Biochemist: The target is a DUF835 domain-containing protein from Halobacteriales.

Target sequence: MVAIDPGTNVLLQAPSLSAARHDRCQELLAPGDPAGLDVLRITYSDDPQSLLDDWRETVGEMPARTGIVVVGGAADFEGVTDPTDGDTVAVTTANPNDLTGLGMRLNNYLNDVDPENQLVVCLDSLTELLQFVDVQSAFKFLHMFTGQLREANGIGHFHIDPDAHDPKVISQLKPAFDRQITVE

Starting binder: MDYFELAGLVYNDLPGLKEYIEEHGTKEQKEAVKKAMEIMEKKGPYNTEAIIILYDVIEELAAQ

In silico complex, binder last:
Amino acid sequence: MVAIDPGTNVLLQAPSLSAARHDRCQELLAPGDPAGLDVLRITYSDDPQSLLDDWRETVGEMPARTGIVVVGGAADFEGVTDPTDGDTVAVTTANPNDLTGLGMRLNNYLNDVDPENQLVVCLDSLTELLQFVDVQSAFKFLHMFTGQLREANGIGHFHIDPDAHDPKVISQLKPAFDRQITVE
Amino acid sequence: MDYFELAGLVYNDLPGLKEYIEEHGTKEQKEAVKKAMEIMEKKGPYNTEAIIILYDVIEELAAQ
């Protein structure tokens, strides 16, 4: 994969169960030494422990910091506490119907990012987000969030299954992103 | 012009939005866009207050 510059937001188009989607997601989240990464994952359907286990199996070394926001879930990750206890993983939840609340939570996370680390962000997925909110609300949210990522010099990618949507929906969302990647 | 065409102007072409509002907007809407652009010049192009103002304006325009 060609390196993605800091401050770049990517629309990752792929079928929901694609193995290539998983590989590309991993490439985007681990562009360099994990010890220098602040990783933020926003997930509508994944179990936080599964995400952490997958990272350990495929990347090995854990990031300097990992935040996981579970949208629509009540999952707690055992062992996730105050980072001052030596724990670098934090798991929180968000209401899928409240994009304003999600946006505020994400903004607070970004305020705590270490400027010496590379911020990498995954939102999985816009397909699920659009089951709870309309395209207008989604685009407004994306405009604000991608802007915040650019200001933080983050690298963000946002999953969408193009076969789950009218092509017009994809066209309406594309302007929020700097690059598009399509995998099978 | 529909909502998403206007949103495209907000995201990618603020001078185009300003031209559109001069022809189609109320005095209040013109002042709001001017205020939002001033905020962006002082606080950055991704300032949340400014973006919210612009989206409020285009929501009104699209409802007409």

Structural biologist: Every structure and binding outcome here is a computer prediction, not a measurement.

Biochemist: The first round swaps F to Y at position 4 of the binder. What happens?

Structural biologist: F4, on helix 1, rests against the target's V135, Q136 and Q172. Computed binding goes down, and the variant has no reliable placement. The added hydroxyl may be awkward to accommodate in this particular design. The starting sequence remains the parent, our best design so far.

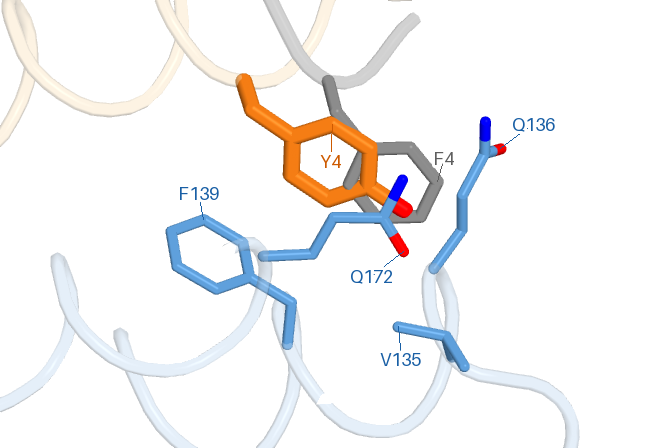
F to Y at position 4 near target V135, Q136, F139 and Q172, with the old side chain gray, the new one orange and target residues blue. Only one of the repeated predictions is pictured each time, with dashes for its possible hydrogen bonds; a bond that most other predictions lack is treated as absent in the text.

Biochemist: What about G to A at position 16?

Structural biologist: The binder's G16, in helix 2, makes no lasting contact with the target. Predicted affinity is essentially unchanged. Alanine doesn't engage the target either, which probably explains it. We keep glycine.

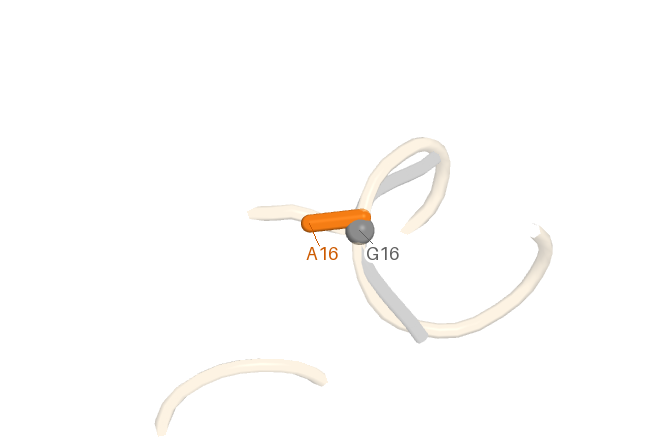
G to A at position 16, with no target residue near enough to draw.

Biochemist: And I to L at position 51, together with Y to F at position 55?

Structural biologist: Both are on the binder's helix 4. I51 touches target H143 and M144, while Y55 lies against F139, K140 and H143 and hydrogen-bonds to that histidine. The pair is expected to hurt, leaving the docking uncertain, and is dropped. Phenylalanine cannot make the hydrogen bond and leucine branches differently, but we can't separate their effects.

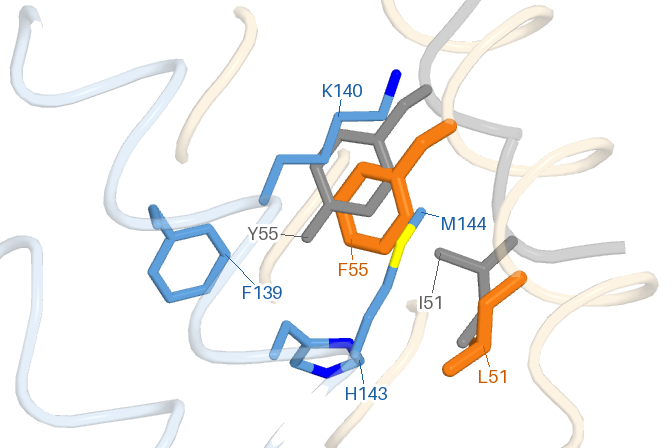
I to L at position 51 and Y to F at position 55, with target F139, K140, H143 and M144.

Biochemist: Next come V to L at position 10 and Y to R at position 11.

Structural biologist: On binder helix 1, V10 only grazes target H143. Y11 contacts the target's F139, H143, P175 and A176, with hydrogen bonds to R150 and the A176 backbone. This variant is more likely to bind, by the model, and becomes the parent.

L10 now leans on H143. R11 keeps the A176 bond and adds one to target T146, though it sits near the similarly charged R150. The binder's N12 also gains a bond to the target's P175 backbone. Fuller packing and new bonds may outweigh the repulsion, but neither swap can claim the credit alone.

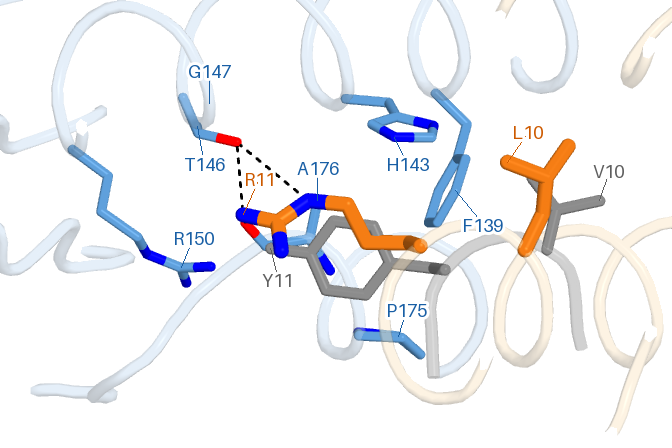
V to L at position 10 and Y to R at position 11, with target H143, T146, R150, P175 and A176.

Biochemist: How does Y to M at position 46 fare?

Structural biologist: In the parent, this loop tyrosine touches target H143, G147 and E151 and hydrogen-bonds to R150. Predicted affinity is higher with methionine, so we carry it forward. M46 gives up the bond but keeps the other contacts and reaches target M144, while binder R11 loses touch with F139. A flexible, nonpolar chain probably follows this surface better than a rigid ring.

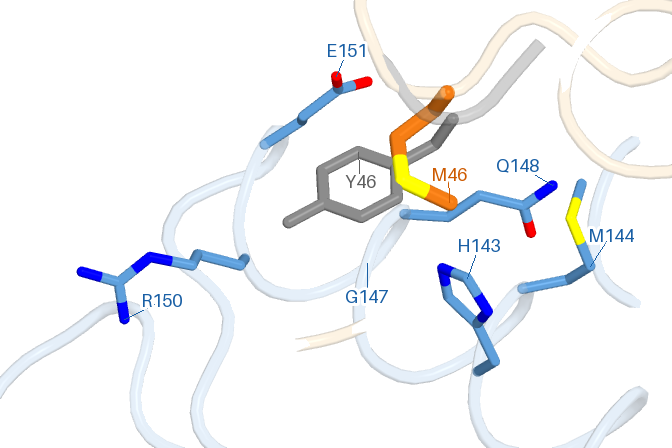
Y to M at position 46, with target H143, M144, G147, R150 and E151.

Biochemist: Suppose we swap F to K at position 4.

Structural biologist: The binder's ring still sits against target V135, Q136 and Q172. Computed binding falls sharply, and no dependable arrangement emerges. Lysine presumably lacks the ring's broad face and brings a charge to an uncharged patch. F4 stays.

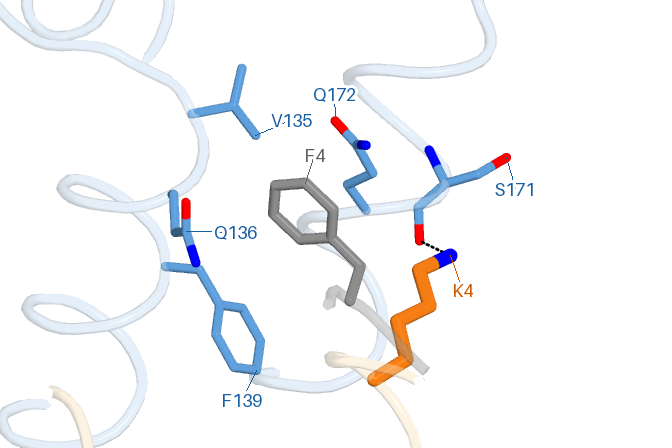
F to K at position 4, with target V135, Q136, F139 and Q172.

Biochemist: What does R to L at position 11 do?

Structural biologist: Binder R11 contacts target H143 and A176, bonding to T146 and the A176 backbone. The swap is expected to hurt badly, so arginine remains. Leucine touches H143 and P175 but cannot make those bonds, and binder N12 loses its bond too. New target contacts from the binder's Y3 and F4 don't compensate. The polar network seems to matter more than relieving the repulsion from target R150.

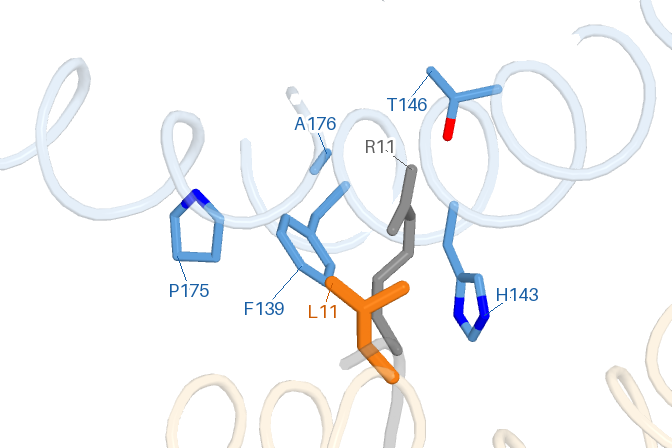
R to L at position 11, with target H143, T146, P175 and A176.

Biochemist: And Y to W at position 3?

Structural biologist: Y3, near the start of binder helix 1, touches only target Q136. Predicted affinity is much higher, and this becomes the parent. W3 retains Q136 and extends to the target's F139 and K140. Its larger ring system probably covers the phenyl ring and the lysine's hydrocarbon stem, which tyrosine left unused.

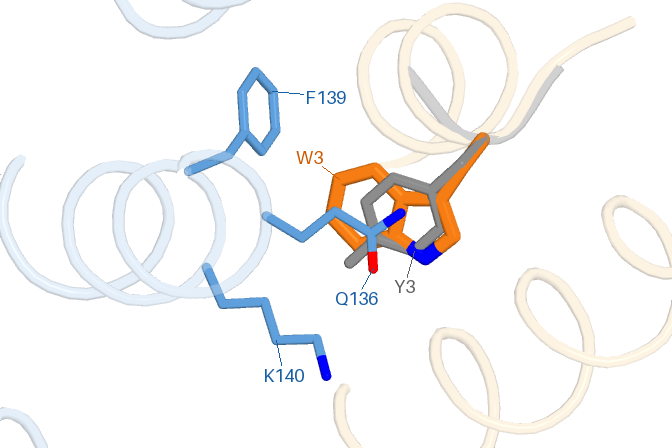
Y to W at position 3, with target Q136, F139 and K140.

Biochemist: Now take W to D at position 3 with A to Q at position 7.

Structural biologist: Binder W3 spans target Q136, F139 and K140, and A7 meets F139 as well. By the model, the variant is far less likely to bind, and its position on the target is unclear. Both swaps put polar groups beside an aromatic ring, so either could be responsible. Neither is kept.

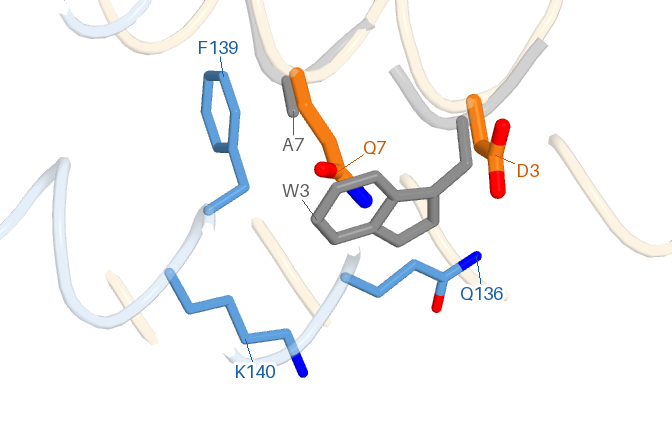
W to D at position 3 and A to Q at position 7, overlaid on the parent's pose with target Q136, F139 and K140.

Biochemist: What about P to L at position 45 plus M to A at position 46?

Structural biologist: In the binder's loop, P45 just brushes target E151, while M46 covers H143, M144, G147 and E151. Computed binding goes down, and the parent stands. L45 finds no stable contact and A46 reaches only E151, although binder T48 picks up M144. Lost methionine packing is a plausible cause, but removing proline could also alter the loop.

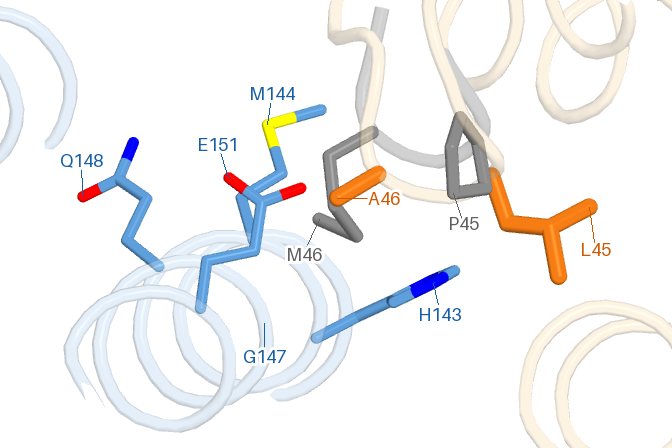
P to L at position 45 and M to A at position 46, with target H143, M144, G147 and E151.

Biochemist: The next round is A to T at position 7.

Structural biologist: The binder's alanine sets its methyl against target F139. Predicted affinity is much lower with threonine, and the model can't place the binder with confidence. A branched side chain may crowd the ring, and threonine is also less suited to a helix. We keep A7.

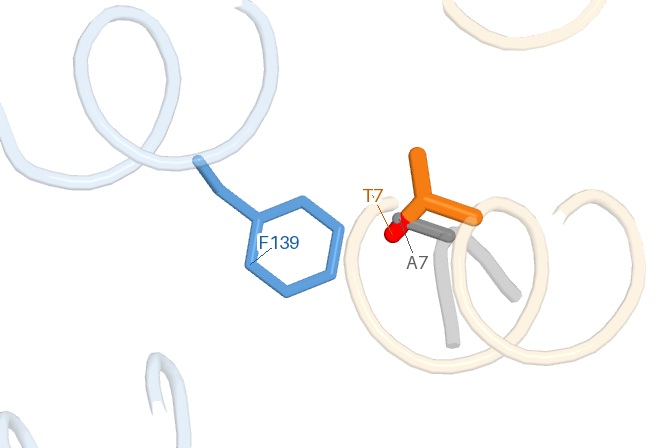
A to T at position 7, with target F139.

Biochemist: How about N to H at position 12?

Structural biologist: Binder N12 hydrogen-bonds to the backbone of target P175. Computed binding drops steeply, so the swap is discarded. Yet histidine keeps the bond and adds contact with the proline. The contacts don't explain this result.

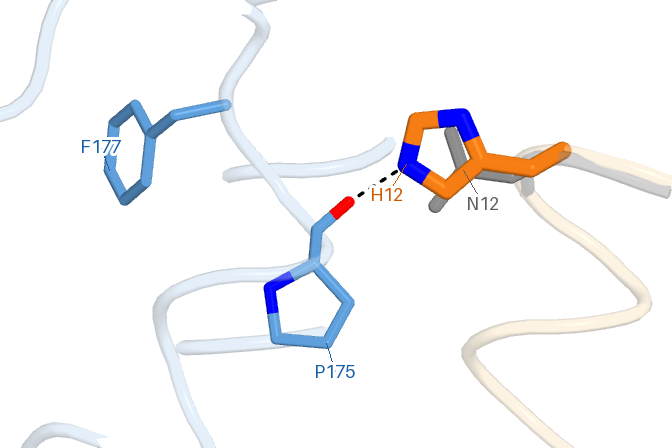
N to H at position 12, with target P175 and F177.

Biochemist: And A to L at position 7?

Structural biologist: Again the binder's methyl against target F139 is replaced. Leucine is expected to hurt a great deal, and it yields no trustworthy docking. Since it is nonpolar and comfortable in helices, lack of room is the simplest explanation shared with threonine. Alanine stays.

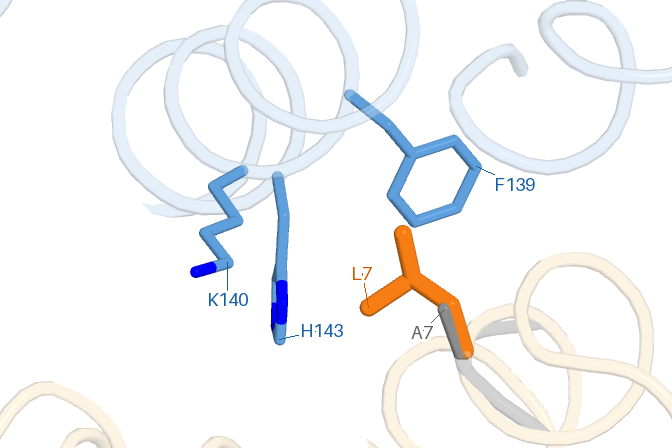
A to L at position 7, overlaid on the parent's pose with target F139, K140 and H143.

Biochemist: What happens with N to I at position 12?

Structural biologist: The parent's asparagine has that bond to the target's P175 backbone. The variant is less likely to bind, by the model, and is set aside. Isoleucine touches P175 without bonding. Histidine kept the bond and fared worse still, so losing it can't be the whole story at this position.

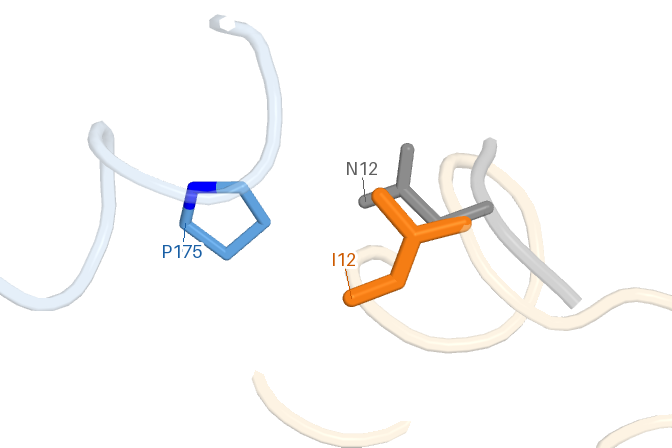
N to I at position 12, with target P175.

Biochemist: What if F to Y at position 4 is made on the current parent?

Structural biologist: Binder F4 has the same target neighbours, V135, Q136 and Q172. This time computed binding holds about level. Y4 keeps those contacts and adds a hydrogen bond to the Q136 backbone. Perhaps the swaps adopted since the first round steady the interface enough to tolerate the hydroxyl. With no clear gain, we retain F4.

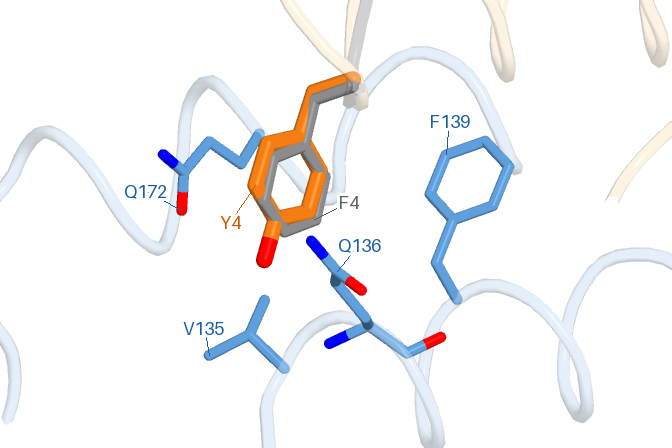
F to Y at position 4, with target V135, Q136, F139 and Q172.

Biochemist: Then I to W at position 51?

Structural biologist: Binder I51 nestles against target H143 and M144. Predicted affinity is far lower, so isoleucine remains. Tryptophan touches the same residues, so the contacts alone give no reason, though its bulk may strain the fit.

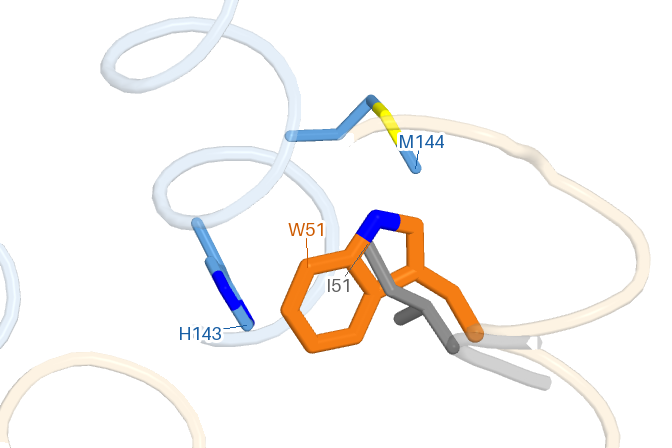
I to W at position 51, with target H143 and M144.

Biochemist: And Y to E at position 55?

Structural biologist: Binder Y55 now lies along target K140 and H143, still bonding to the histidine. By the model, binding becomes much less likely, and we keep tyrosine. Glutamate touches K140 but loses H143 entirely, and a new bond from binder E59 to target Q136 doesn't make up for it. The ring and hydroxyl seem to offer more than an opposite charge near the lysine.

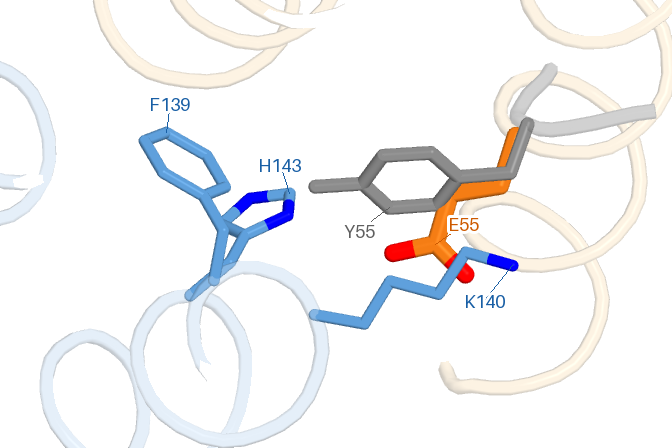
Y to E at position 55, with target F139, K140 and H143.

Biochemist: What does N to F at position 12 give?

Structural biologist: Binder N12 again starts with its bond to the target's P175 backbone. Computed binding goes down a long way, and the parent is unchanged. Phenylalanine contacts P175 with no bond. Both rings tried here cost more than isoleucine, which suggests a site suited to asparagine's compact shape.

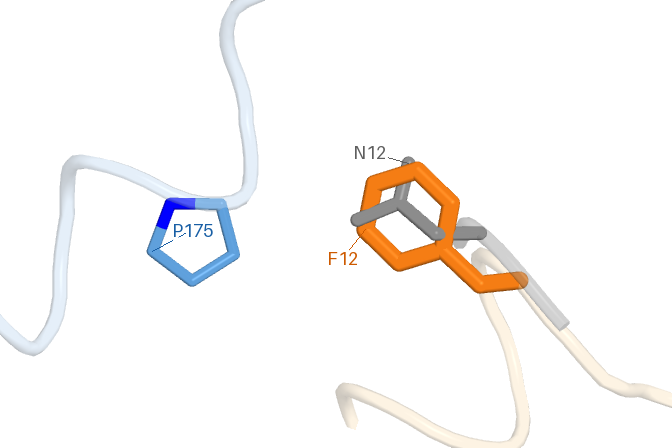
N to F at position 12, with target P175.

Biochemist: Which design comes out best overall?

Structural biologist: The one carrying W3, L10, R11 and M46. It has a confidently modelled interface and much higher predicted affinity than the starting binder.

Final binder: MDWFELAGLLRNDLPGLKEYIEEHGTKEQKEAVKKAMEIMEKKGPMNTEAIIILYDVIEELAAQ

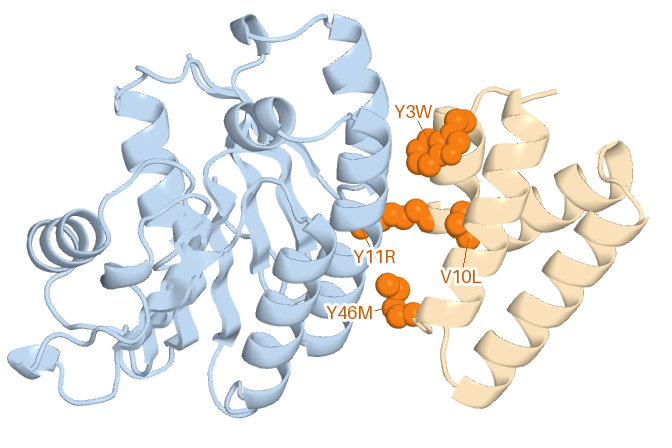
The final complex, with the target pale blue, the binder pale orange and side chains that differ from the start as orange spheres.

Biochemist: So what does this target want from a binder?

Structural biologist: The predictions favor aromatic rings at binder positions 3 and 4, with tryptophan over target Q136, F139 and K140, and phenylalanine, or tyrosine in the later design, by V135, Q136 and Q172. Position 7 needs to stay small against F139. Around target H143, they favor the binder's nonpolar L10, M46 and I51, the last two also covering M144, plus a hydrogen-bonding Y55. Binder R11 and N12 supply polar links to target T146 and the backbone of A176 and P175.

They argue against extra bulk at binder positions 7, 12 and 51, against trading the rings at 4 or 55 for charged side chains, and against leucine in place of the hydrogen-bonding arginine at 11.